# Design review: a nanobody against UPF0235 protein ADN00_00080

The starting design was a 114-residue nanobody (VHH), modelled against the strands and neighbouring loops of UPF0235 protein ADN00_00080 from Chloroflexota.

Starting design: QVQLVESGGGLVQVGGSLRLSCVVSGSTGIMLLMGWYRQAPGKRREMVADIFGSGDADYAGSVKGRFTISRDNAKKTSYLQMNNVKPEDTGVYYCRLFSLGEYWGQGTQVTVSS

Target: MKSNSPKFKDGKTGVALTVRVTPRSKKNEIVEILDDGTLKIRLTAPPLEGRANKVLIQFLAEVLSVSESRIDIVAGETGRNKLVTIEDMDAKDLQARISLALGVKKD

Numbering runs sequentially along each chain rather than by an antibody scheme, and residues are the binder's unless assigned to the target. In CDR1, L32 lay against target A16, T18 and L83, and L33 against target A75 and L83. In CDR2, F52 rested on target T18, N81 and K82, while D56 formed a salt bridge with target R20. In CDR3, R96 hydrogen-bonded to the backbone of target V74, and F98 covered target F8, V74, L83 and T85.

All structures and mutation effects were computed by a predictive model, not measured.

## Step 1: D58S

D58 in CDR2 only grazed target G76, G79 and N81. D58S produced weaker predicted binding and was dropped. Serine found no lasting contact, although F52 reached target A75. These contacts did not explain the loss.

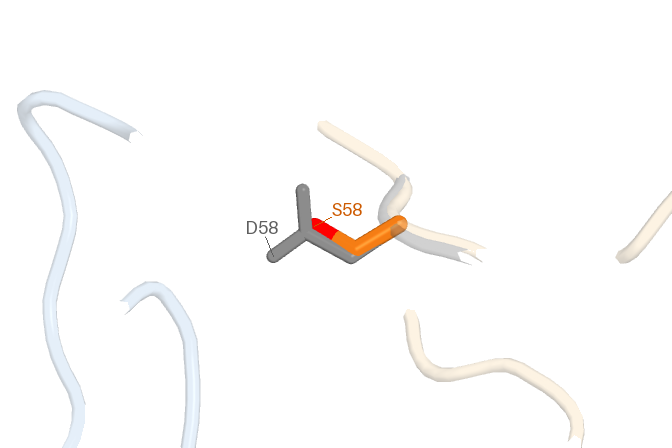
D58S, with the old binder laid onto the new pose, the old side chain gray and the new one orange; target residues, blue in other close-ups, are too distant to appear. Here and below, any dashes link polar atoms that lie close in one sampled model; the discussion ignores those that don't recur across predictions.

## Step 2: D58I/G101S

D58 again started at the edge of target G76, G79 and N81, and G101 in CDR3 brushed target F8. The variant was predicted to be the weaker binder, so the starting design remained the template. It could not be placed reliably on the target, leaving the cause unclear.

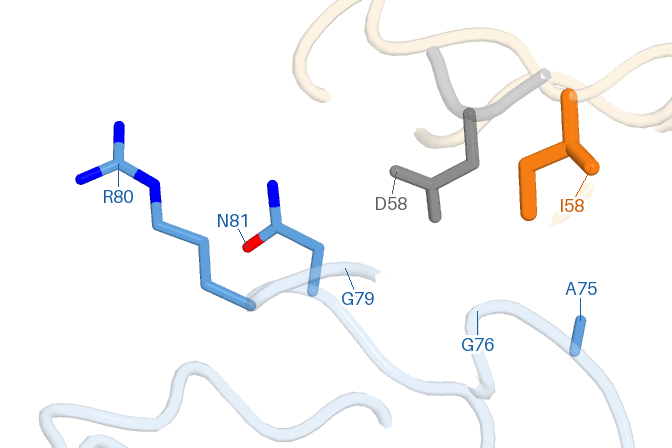
D58I near target A75, G76, G79, R80 and N81.

## Step 3: L32E/D58E/R96Y/E102N

L32 lay on target A16, T18 and L83, and R96 bonded to target V74. D58 skimmed the target around G79, as E102 did at target K7 and F8. The computed effect on binding was strongly negative, and the template stood. No dependable binding mode emerged. A charge on a largely nonpolar patch, or loss of the arginine's bond, may have contributed.

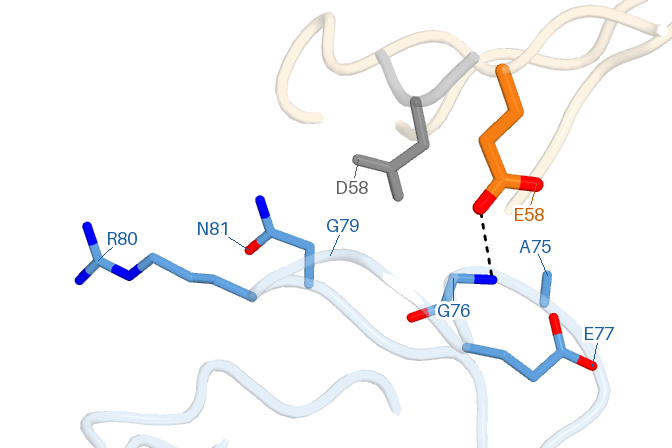
D58E near target G76, E77, G79, R80 and N81.

## Step 4: F52L

F52 held its ring against target T18, N81 and K82. Given F52L, the model expected improved binding, and this became the template.

The binder shifted, with L52 meeting target T18, R20 and N81. D50 gained a hydrogen bond to target N81, and the G53 and S54 backbones bonded to target D36, while L33 left target A75. The smaller side chain probably kept a nonpolar contact while letting CDR2 settle within reach of polar partners.

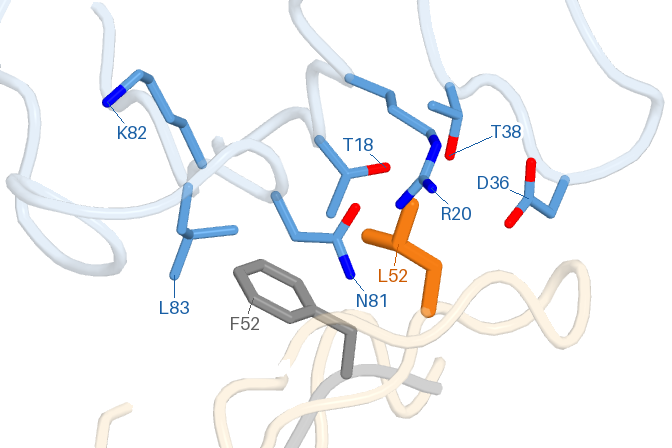
F52L among target T18, R20, D36, N81 and K82.

## Step 5: G53R

G53 bonded through its backbone to target D36. With G53R, the binder was predicted to bind far less strongly, and glycine stayed. Arginine leaned on target D36 without that bond, and L52 lost target R20. Despite the complementary charge, a side chain here probably disturbed a loop shape that glycine allowed.

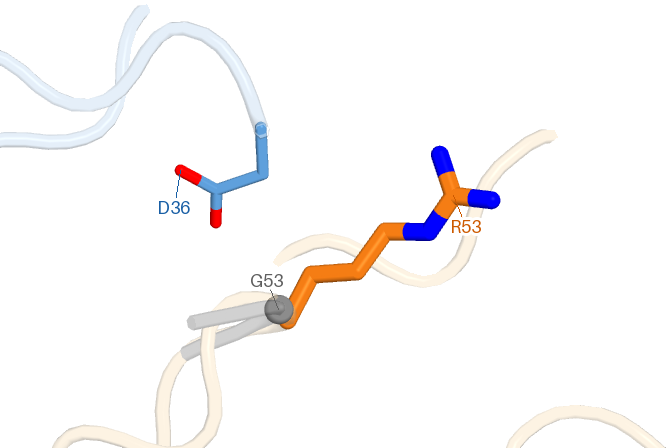
G53R beside target D36.

## Step 6: D56Y

In the template, D56 lay against target R20 and made a backbone hydrogen bond to target N81. D56Y produced tighter predicted binding and was carried forward.

Tyrosine kept both contacts and added target L34, while S54 settled against target D36. The ring likely suited the nonpolar surface offered by that leucine and the arginine's aliphatic stem better than a short carboxylate did.

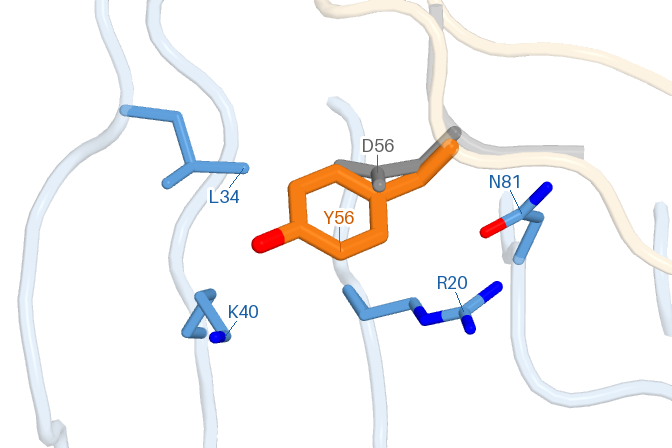
D56Y with target R20, L34, K40 and N81.

## Step 7: I51L/L52P/S54N/S99R

I51 grazed target N81, L52 met target T18, R20 and N81, and S54 lay on target L34 and D36, bonding to the latter. The S99 backbone bonded to target N4. The variant was modelled as a much weaker binder and was discarded. Its placement was uncertain. Proline may have distorted CDR2, but its effect was not isolated.

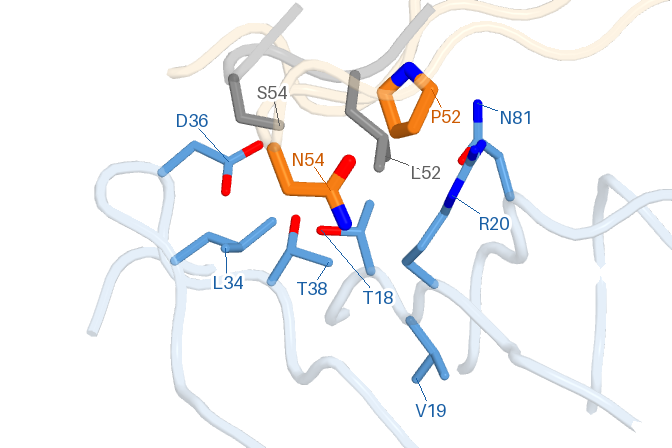
L52P and S54N, laid onto the earlier design's pose, with target T18, R20, L34, D36 and N81.

## Step 8: I30T/D58N

I30 in CDR1 touched target K2 and S3 and made a backbone bond to target N4. D58 by now formed a salt bridge with target R80 and bonded to its backbone. The predicted effect was sharply negative, and neither mutation was kept. The model offered no trustworthy arrangement, though removing the charge opposite target R80 was a plausible cause.

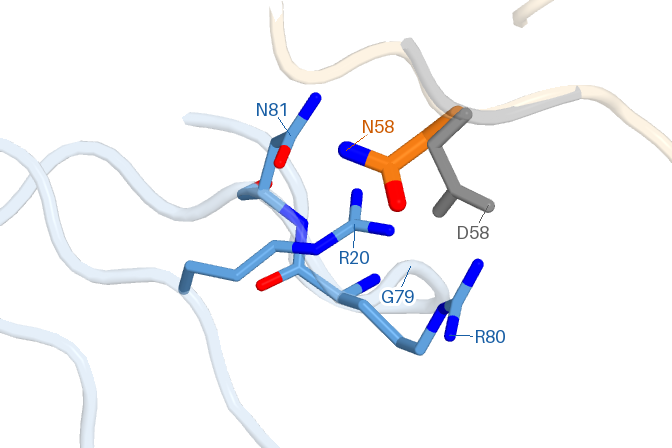
D58N, laid onto the earlier design's pose, with target R20, G79, R80 and N81.

## Step 9: G29S/L100Y

G29 in CDR1 brushed target N4, and L100 in CDR3 brushed target N4 and P6. Given this pair, the model expected greatly diminished binding, so the template was unchanged. The variant had no reliable position, and such light original contacts did not explain so large a loss.

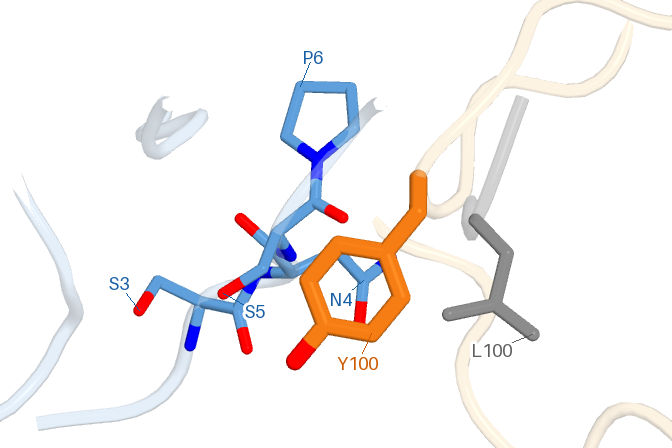
L100Y, laid onto the earlier design's pose, with target S3, N4, S5 and P6.

## Step 10: I30N/Y56L

I30 rested on target K2 and S3, and Y56 on target R20 and L34. Their backbones bonded to target N4 and N81, respectively. So mutated, the binder was predicted to bind more strongly and became the template.

Both backbone bonds survived, and L56 covered the same residues as tyrosine. N30 gave up the isoleucine's packing, and L52 lost target R20. Leucine apparently sufficed at position 56, but the contacts did not explain the gain, and neither mutation could be credited alone.

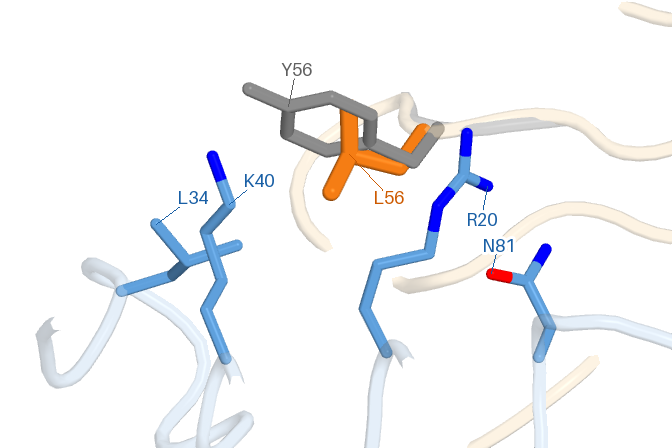
Y56L with target R20, L34, K40 and N81.

## Step 11: D58N

D58 lay against target R80, holding it by a salt bridge and a hydrogen bond to its backbone. D58N alone produced much weaker predicted binding and was rejected.

Asparagine lost those interactions and sat against target G79 and N81. Contacts with target N4 also passed from N30 and L32 to Y103 and W104. Since asparagine nearly matches aspartate in size, the missing charge was the likely cause.

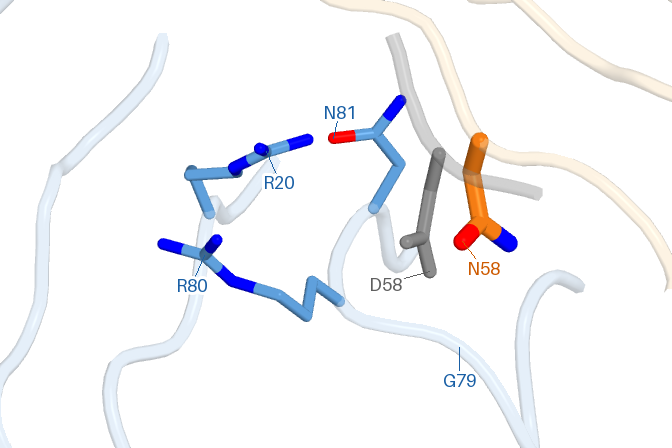
D58N with target R20, G79, R80 and N81.

## Step 12: A57R

A57 in CDR2 bonded through its backbone to target R20. The variant was predicted to be neither clearly stronger nor weaker, and the template stayed. Arginine kept the bond, and R96 regained its bond to target V74. A contact made by the backbone probably left the side chain free to vary.

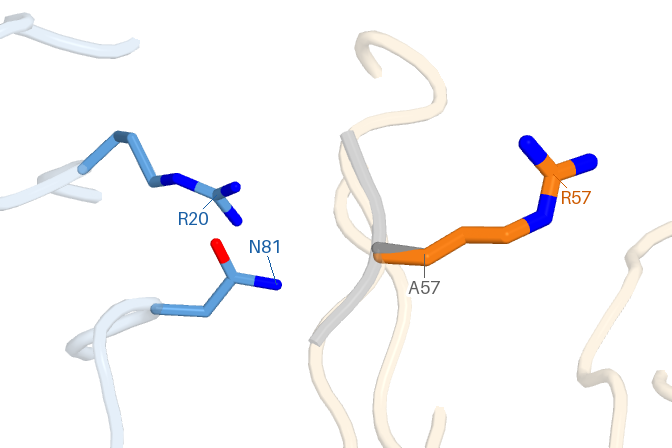
A57R beside target R20 and N81.

## Step 13: S99A/L100N

S99 made a backbone bond to target N4, and L100 leaned on the same residue. The computed effect was roughly neutral, leaving the template in place. Both new residues only skimmed target N4 and P6, suggesting that the lost contacts had contributed little.

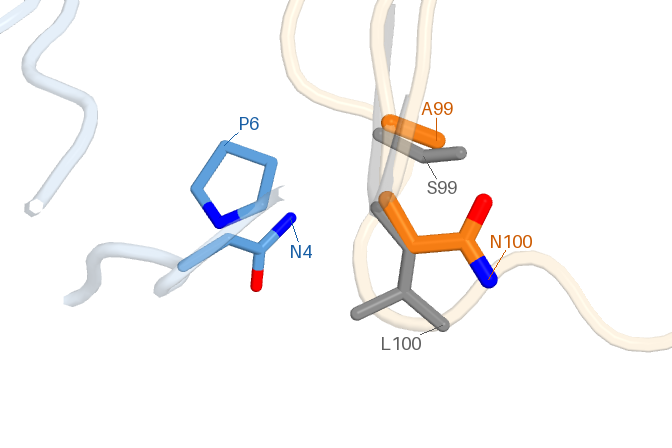
S99A and L100N near target N4 and P6.

## Step 14: A57R/S99A/L100N/E102D

A57 bonded to target R20, S99 and L100 engaged target N4, and E102 had no consistent partner. Given all four mutations, the model expected improved binding, and they entered the template.

R57 and A99 kept the backbone bonds, N100 made only glancing contact, and D102 still had no partner. Elsewhere, L32 gained target A16, L33 target L83 and D58 target N81, while F98 lost target A75. Better seating on the strands may have helped. The first three mutations had been about neutral in steps 12 and 13, so either E102D or the combination could have been responsible.

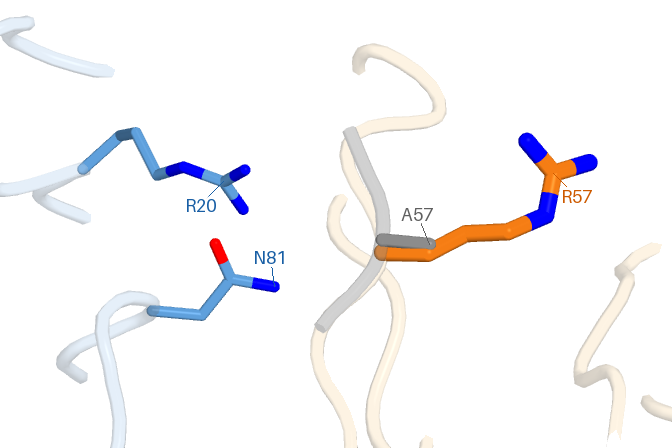
A57R with target R20 and N81.

## Step 15: L52F

L52 sat against target T18 and N81. With phenylalanine restored, the binder was predicted to bind far less strongly, and leucine was retained.

The ring again reached target K82, while the bonds from D50 to target N81 and from G53 to target D36 disappeared. This largely reversed step 4, supporting the inference that bulk here kept CDR2 from its polar partners.

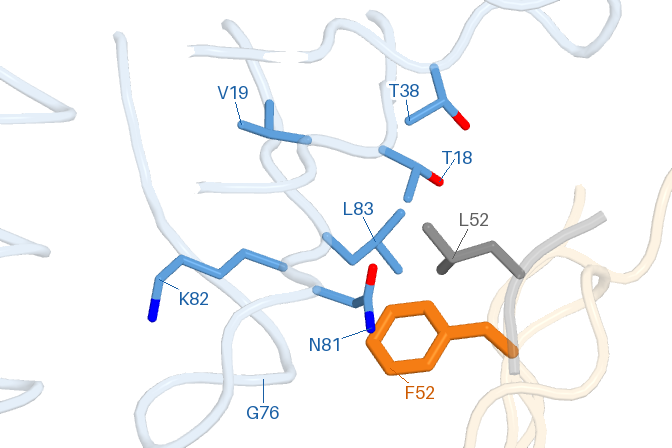
L52F among target T18, V19, T38, N81, K82 and L83.

## Step 16: D50L/F98M

D50 hydrogen-bonded to target N81, and F98 covered target P6, A16, V74 and L83. The pair produced much weaker predicted binding and was set aside. No secure placement was found. Leucine could not supply the side-chain bond, and methionine lacked the ring's broad face, so either might have mattered.

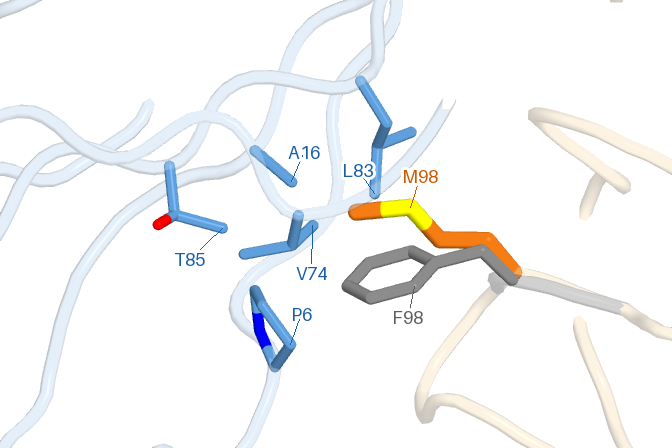
F98M, laid onto the earlier design's pose, with target P6, A16, V74, L83 and T85.

## Step 17: N30I/L52F/S54N/D102E

N30 engaged target K2 and N4, L52 target T18 and N81, and S54 target L34 and D36. D102 had no regular contact. The variant was modelled as by far the weaker binder, and the template held.

I30 and E102 lacked stable partners, N54 only grazed target D36, and F52 lay on target N81 and K82. The D50 and G53 bonds vanished as in step 15, making phenylalanine a likely contributor.

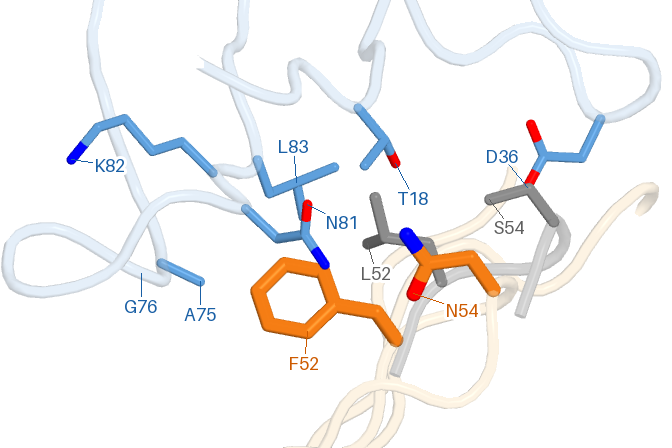
L52F and S54N with target T18, D36, N81, K82 and L83.

## Step 18: N30Y/I51H/L52H/L56M

N30 engaged target K2 and N4, I51 brushed target N81, and L52 met target T18 and N81. L56 covered target R20 and L34 and bonded to target N81. The predicted effect was strongly negative, and none was kept.

Y30 preserved its predecessor's contacts, H51 had no lasting partner, and H52 and M56 contacted only target N81, the histidine bonding to its backbone. D50 lost its bond, and L32 and L33 lost contacts on the strands. The narrower CDR2 footprint probably contributed, though no mutation was isolated.

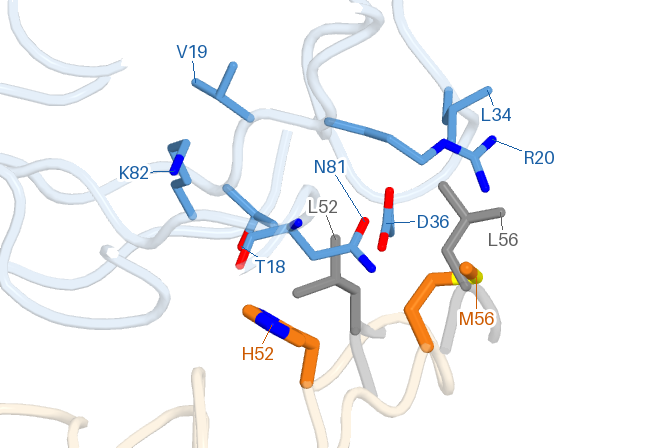
L52H and L56M with target T18, R20, L34, D36 and N81.

## The final design and what the target favored

The best design came from step 14 and carried I30N/F52L/D56L/A57R/S99A/L100N/E102D. Its predicted binding was far better than the starting design's, and its interface was modelled with confidence.

Final design: QVQLVESGGGLVQVGGSLRLSCVVSGSTGNMLLMGWYRQAPGKRREMVADILGSGLRDYAGSVKGRFTISRDNAKKTSYLQMNNVKPEDTGVYYCRLFANGDYWGQGTQVTVSS

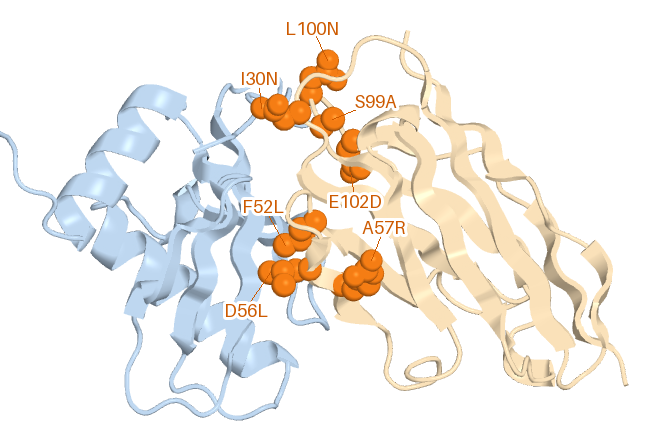
The final complex, with the target pale blue, the binder pale orange and side chains that differ from the start as orange spheres.

The predictions favored an interface led by CDR2. The clearest preferences were leucine at 52 against target T18 and N81, glycine at 53 beside target D36, and aspartate at 58 opposite target R80. Position 56 did well with tyrosine or leucine across target R20 and L34. Hydrogen bonds from D50 and from the backbones at 54, 56 and 57 accompanied this arrangement.

L32, L33 and F98 supplied nonpolar cover around target A16, V74 and L83, with R96 bonding alongside, though none was mutated alone. Positions 30, 57, 99 and 100 tolerated some change. The predictions argued against phenylalanine at 52, arginine at 53 and loss of the aspartate at 58, and more tentatively against replacing L32, D50, S54, R96 or F98.